# Swapping residues in a minibinder against methylmalonyl-CoA mutase

An aspartate sits in a loop of methylmalonyl-CoA mutase, offering its negative charge beside an isoleucine and a glycine-rich stretch of backbone. This patch is the target of a helical minibinder of 63 residues.

Target sequence: MERKRKLRVLVAKPGLDGHDRGARVIARGLRDAGFEVIYTGVHQTPEQIVNAAIQEDVDLVGLSCLSGAHLHLFSEVVRQLRAGGAGDITVIGGGIIPEEDIPRLKKAGIKHVFLPGTPIVEIVDWTLKNVRPDSRSGSPGKKAG

Starting binder: SLVEELKEIYKEYVKDPDDATEFVRYLREEYGMSRADAYRLARAFKNGGREEIEEKLEEILNQ

This is the structural model for those sequences.
Amino acid sequence: MERKRKLRVLVAKPGLDGHDRGARVIARGLRDAGFEVIYTGVHQTPEQIVNAAIQEDVDLVGLSCLSGAHLHLFSEVVRQLRAGGAGDITVIGGGIIPEEDIPRLKKAGIKHVFLPGTPIVEIVDWTLKNVRPDSRSGSPGKKAG
Amino acid sequence: SLVEELKEIYKEYVKDPDDATEFVRYLREEYGMSRADAYRLARAFKNGGREEIEEKLEEILNQ
């Protein structure tokens, strides 16, 4: 297996939302596009999602919620990431998200919200344009010049 | 001491107590810490006393 740096994406469904079909399709599509994808399953607390993101050193967290609890749950993930020093990890949202809630999510730090039915290629393209790999390879601290 | 130096760095980089991102970046860049180790240390600076900070730092540097 080649050890080149791939973008690592955590796909998670916080709270009591048990609707995982869309998230599984998204996770598979992202894997097919060449990302390393970790899918945590359903019923994750914000703390569990944040701990997984930090432990796996991901570049992106994709949150999916169809239960209506997204304002609280997504915002709490972003808050805990920042508090843990992982505010550089990009967080996006999806699922059934009312359009009037999107500005509130963006104020809370959700970088983008994808509407239902968004083609995988659009999510991939957005990710490649907006998410940078971990700066490990770009940091001057480990290179002699 | 290293703990005192890191306390000064923490104070310099953590302007919002709910955002430790730049401090963790410093730890990762200057000491090569994993994100997980830097996260644990930053939590100790936010919530722990000197004893907890010293304990976490010793664990990280001795692994």

All structures here are computed, as is every verdict on whether a swap strengthens, weakens or preserves binding; nothing is measured.

In the starting model, binder residues D18 to T21 and V24 lie along the target's R82–G87 stretch. The binder's R28 and R35 both pair with target D57, and its Y39 rests against target I54 and G84. Each design makes swaps in the best binder so far, called the parent sequence, and is compared with it.

## 1. E29L and R35Y

E29L with R35Y is predicted to make the binder bind the target far worse. In the parent sequence, R35 on helix 3 forms salt bridges with target D57 and D88 and lies against I54 and I89, while E29 on helix 2 only grazes target S139.

The variant cannot be placed reliably, so its contacts are unknown. Losing the positive charge between two aspartates is the likelier cause, though the swaps are not separated. Neither is kept.

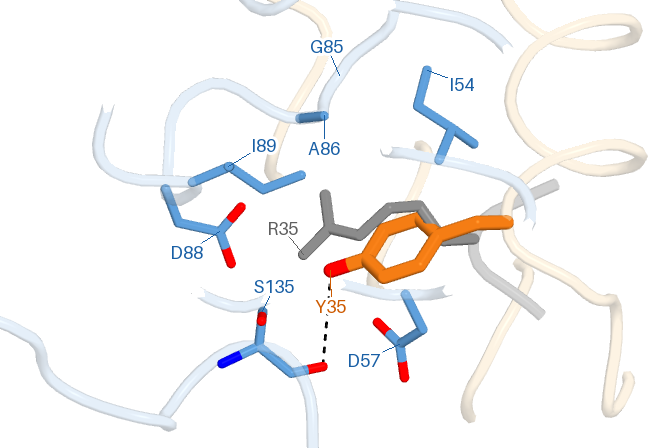
R35Y near target I54, D57, D88 and I89, with the old side chain gray, the new one orange and target residues blue. Each close-up shows one of several predicted models, with close polar atoms joined by dashes; only those that persist from model to model count as bonds in the text.

## 2. A44L

In the A44L variant, the binder's predicted hold on the target is essentially unchanged. Neither alanine nor leucine at this helix 3 position makes lasting contact with the target, so the extra hydrophobic bulk seems to find no partner. The parent sequence stays.

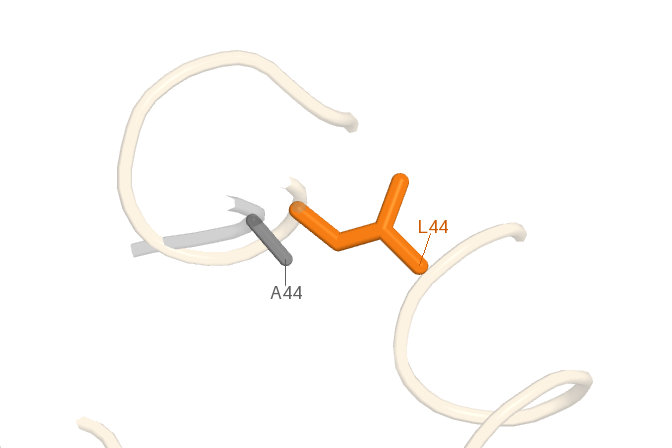
A44L, with no target residue close enough to draw.

## 3. D19L and E29D

If the binder acquires D19L and E29D, the complex is expected to be less stable. D19, in the loop before helix 2, rests against target R82, and binder E29 brushes target S139. The variant has no dependable placement. Leucine removes a negative charge beside an arginine, which may matter, but the shorter side chain at 29 could also contribute. Both swaps are dropped.

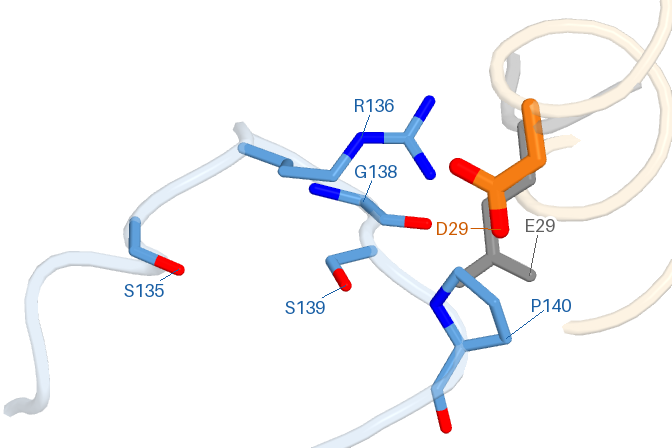
E29D near target S135, R136, S139 and P140.

## 4. R28K and R35M

According to the prediction, R28K with R35M makes the binder far worse at holding the target. Both arginines that pair with target D57 are replaced, and no reliable binding arrangement emerges. Lysine keeps the charge on helix 2 but has fewer hydrogen-bond donors, while methionine imitates arginine's greasy stem without its charge. Poorer pairing with the target's aspartates is a plausible explanation, and the parent sequence stands.

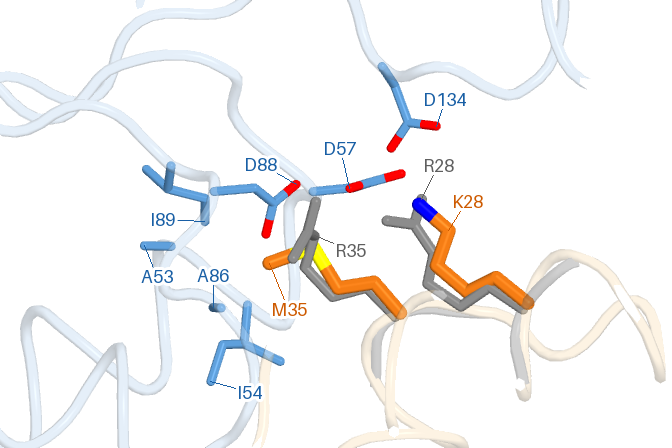
R35M and R28K, laid onto the parent's pose, near target I54, D57, D88 and D134.

## 5. R25K and Y39S

For R25K with Y39S, the predicted outcome is a large gain of affinity. On helix 3, the tyrosine ring that lies against target I54 and G84 gives way to a serine that hydrogen-bonds to the G84 backbone. On helix 2, K25 loses the faint contact of R25 with target D88, and binder T21 now settles against that aspartate.

Glycine leaves its backbone accessible, so a small hydroxyl side chain may fit here better than a bulky ring, although neither swap is tested alone. Both enter the parent sequence.

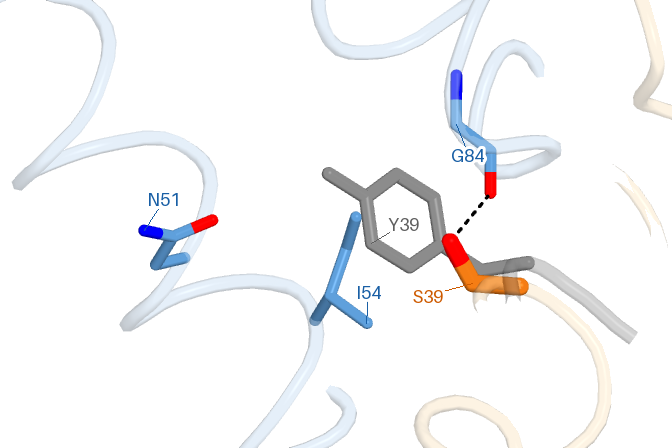
Y39S near target N51, I54 and G84.

## 6. R43I

R43I is predicted to make the binder bind the target better. Neither residue at this helix 3 position touches the target consistently, so the contacts do not explain the gain. The swap is carried forward.

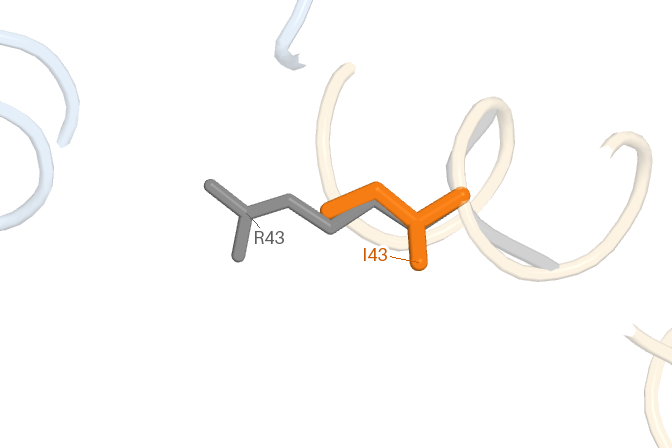
R43I, with the old binder laid onto the new pose and no target residue close enough to draw.

## 7. T21V and R35H

In the variant with T21V and R35H, the modelled hold on the target is far weaker. T21, early in helix 2, hydrogen-bonds to the backbone of target G87; valine has a similar shape but no hydroxyl. Histidine is shorter than arginine and mostly neutral, a poor substitute in the salt bridges to target D57 and D88. Either loss could matter, and the variant's placement is too uncertain to tell. Neither swap is kept.

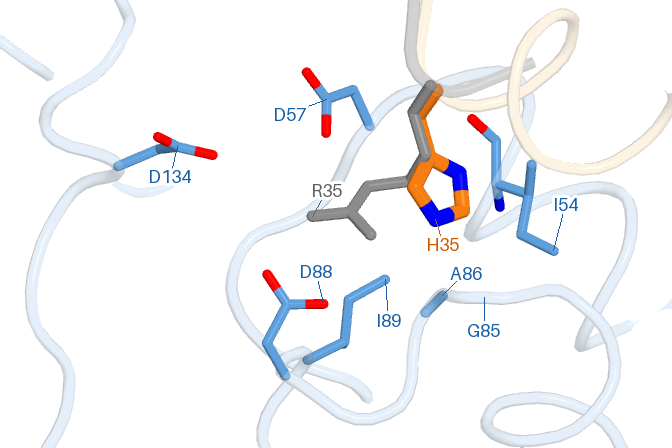
R35H, laid onto the parent's pose, near target I54, D57, D88 and I89.

## 8. R35N

Assuming the binder acquires R35N alone, the complex is predicted to be far less stable. Asparagine hydrogen-bonds to the backbone of target I54 and still touches D57, but the salt bridges disappear, along with the packing against target A86 and I89. This swap isolates position 35 and suggests that a short, neutral side chain cannot replace arginine's reach and charge. R35 stays.

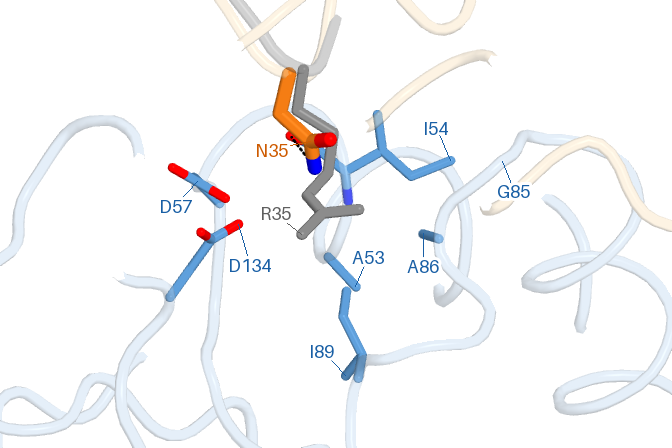
R35N near target I54, D57, A86 and I89.

## 9. T21N and Y31Q

The prediction has T21N with Y31Q making the binder far worse at holding the target. In the parent sequence, T21 fits against target G87 and D88, while Y31, later in helix 2, only skims target K143. The variant yields no trustworthy complex. Asparagine may lack the geometry for threonine's hydrogen bond, or losing the tyrosine may unsettle the binder's fold. Both swaps are dropped.

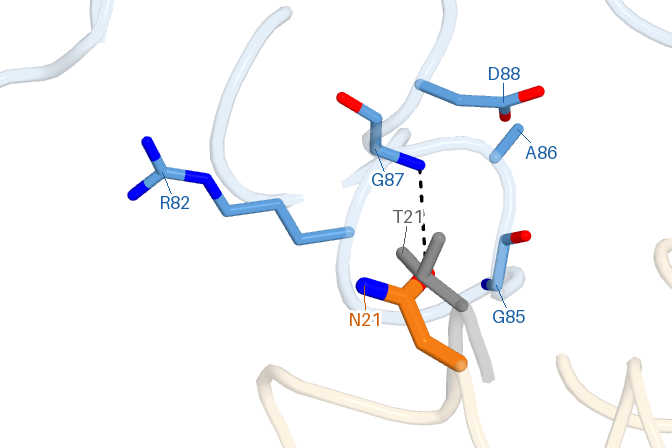
T21N near target R82, G85, G87 and D88.

## 10. D18E and R35H

For D18E with R35H, the computed outcome is a large loss of affinity. In the binder's loop, E18 keeps the backbone hydrogen bond with target A83 and adds a salt bridge to target R79. Binder H35 retains arginine's packing partners and hydrogen-bonds to target D57, but forms no salt bridge with D57 or D88. Together with design 8, this suggests that position 35 needs charge as well as packing. The parent sequence stands.

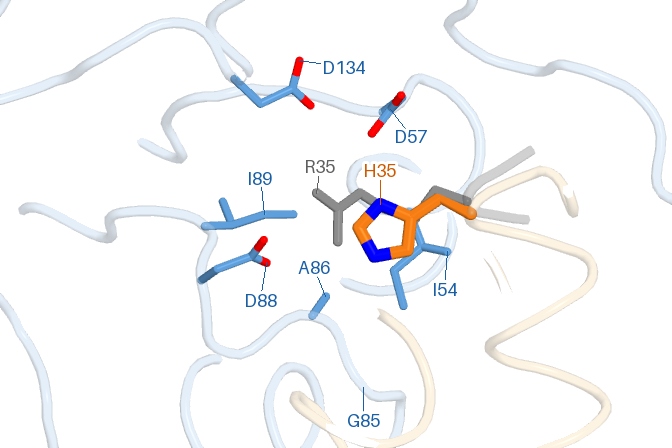
R35H near target I54, D57, A86, D88 and I89.

## 11. K11R and A20L

K11R with A20L makes the binder bind the target better in the model. At the start of helix 2, L20 preserves the backbone hydrogen bond with target R82 and also reaches target A83. Position 11, on helix 1, has no lasting target contact before or after. The added hydrophobic packing is a plausible source of the gain, though it is not isolated. Both swaps join the parent sequence.

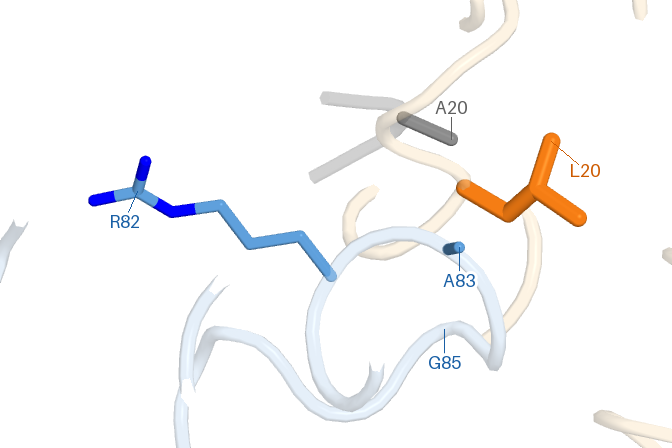
A20L near target R82, A83 and G85.

## 12. D37E and N62G

With D37E and N62G, the binder's computed hold on the target is about the same. These positions, on helices 3 and 4, do not engage the target in either form, which fits the neutral result. Neither swap is adopted.

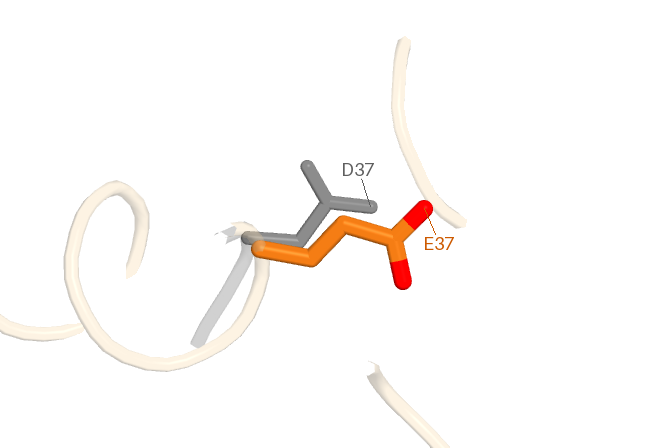
D37E, with no target residue near enough to show.

## 13. D19E and L20V

If the binder takes on D19E and L20V, the complex is expected to be far less stable. E19 gains a salt bridge with target R82. V20 keeps its backbone bond to that arginine but lies against target G84 instead of A83. Binder T21 and R35 also pick up contacts with target G85.

The added contacts do not account for the loss. Valine, being β-branched and less comfortable in a helix, may shift this segment, but the longer side chain at 19 could share the blame. The parent sequence stays.

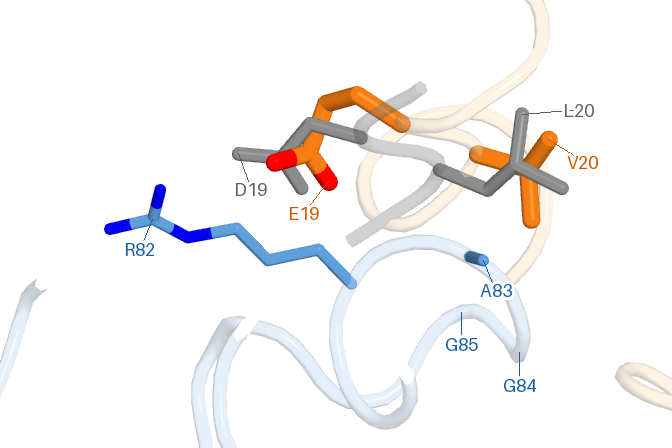
L20V and D19E near target R82, A83, G84 and G85.

## 14. V3A and N62G

According to the prediction, V3A with N62G leaves the binder about as good at holding the target. The positions lie near the two ends of the chain, and neither makes steady target contact before or after. The swaps are not carried forward.

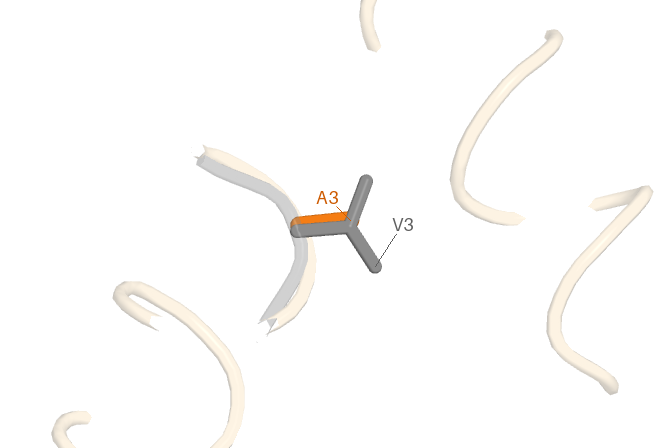
V3A, with the old binder laid onto the new pose and no target residue near enough to show.

## 15. K7A and Y13L

For K7A with Y13L, the predicted outcome is no appreciable change in affinity. Both sit on helix 1, where neither the old nor the new side chains hold on to the target. The parent sequence is retained.

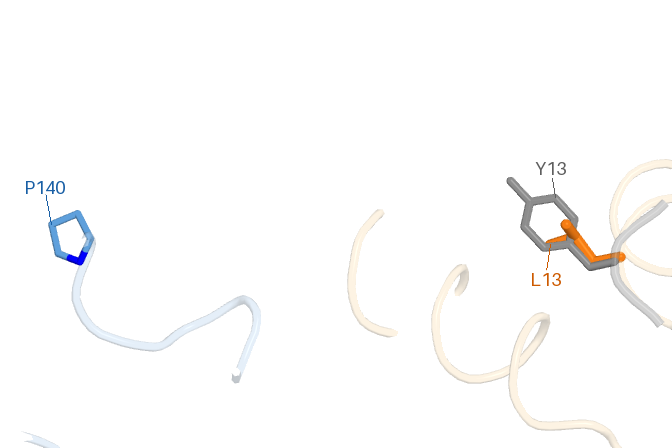
Y13L near target P140.

## 16. E30W and S39Q

E30W with S39Q is predicted to make the binder bind far worse. On helix 2, tryptophan only grazes target K142, as the glutamate does. Binder Q39 loses serine's hydrogen bond to the target's G84 backbone and instead leans on I54 and G84, much like the original tyrosine. This supports a preference for a small hydrogen-bonding residue at 39, though a cost from E30W remains possible. Both are dropped.

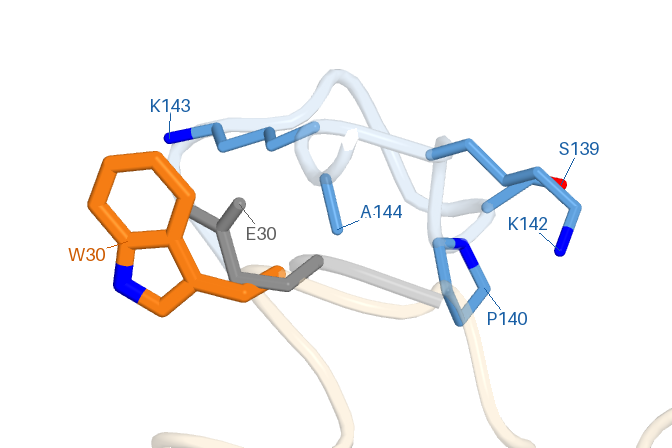
E30W near target S139, P140, K142 and K143.

## 17. Y13S and V24I

In the variant with Y13S and V24I, the predicted hold is far weaker, and no reliable placement emerges. V24 on helix 2 sits against target G85, where an extra methyl group may not fit. Alternatively, serine at binder position 13 may weaken the fold in a way that the hydrophobic leucine of design 15 does not. The parent sequence stands.

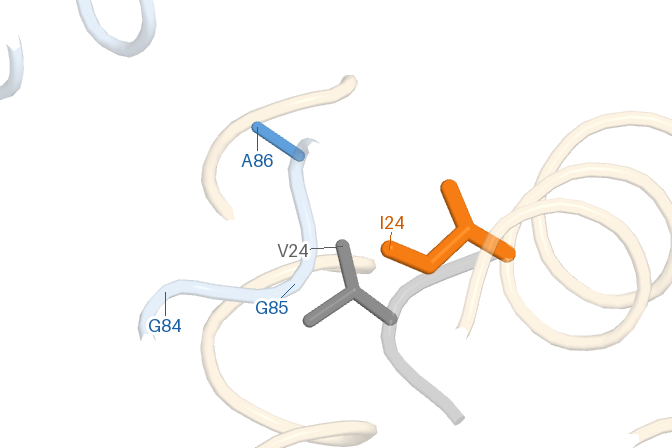
V24I near target G84, G85 and A86.

## 18. E30Y and A36G

Assuming the binder acquires E30Y and A36G, the modelled complex is far less stable. Y30 trades a faint contact with target K142 for packing against K143. Binder G36 loses alanine's contact with target Q55 and merely brushes I54. Glycine may also loosen helix 3 right beside R35, though the two swaps are not separated. Neither is kept.

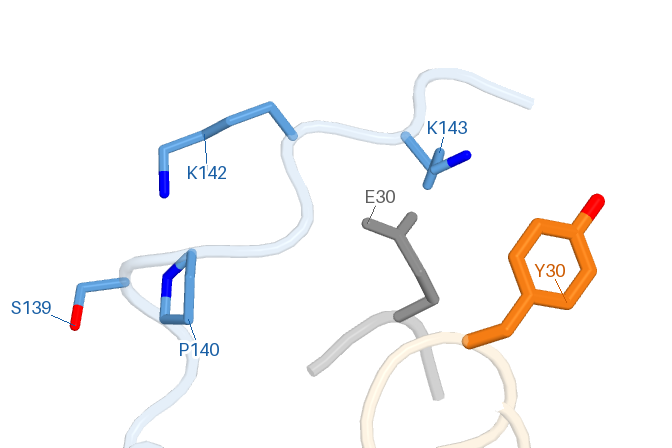
E30Y near target S139, P140, K142 and K143.

## The resulting binder

The best sequence is that of design 11, which carries K11R, A20L, R25K, Y39S and R43I. It is predicted to bind far better than the starting binder, and its interface is modelled with confidence.

Final binder: SLVEELKEIYREYVKDPDDLTEFVKYLREEYGMSRADASRLAIAFKNGGREEIEEKLEEILNQ

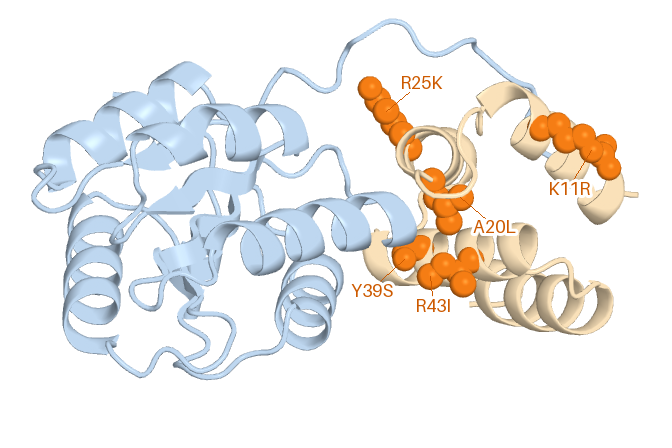
The final complex, with the target pale blue, the binder pale orange and side chains that differ from the start as orange spheres.

## What this target wants

The predictions most clearly favor arginine at binder position 35, where it pairs with target D57 and D88 while lying against I54, A86 and I89. Every design that replaces it fares far worse. Binder R28 also pairs with target D57, and binder A36 rests against target Q55.

Along the target's glycine-rich stretch, the models favor a close fit and hydrogen bonds to the backbone. Binder S39 bonds to target G84, binder T21 bonds to target G87, and the main chain of binder D18 and L20 bonds to target A83 and R82. Leucine at 20 and valine at 24 supply hydrophobic packing, with aspartate at 19 beside target R82. These preferences come from paired swaps and are less certain than the one at 35. Isoleucine at 43 is also favored, for reasons the contacts do not reveal.

The predictions argue against neutral residues at 35 and, more tentatively, against larger side chains at 39, valine at 20, glycine at 36 and replacing T21. Most swaps away from the interface change little, and a new salt bridge at its edge is no assurance of better predicted binding.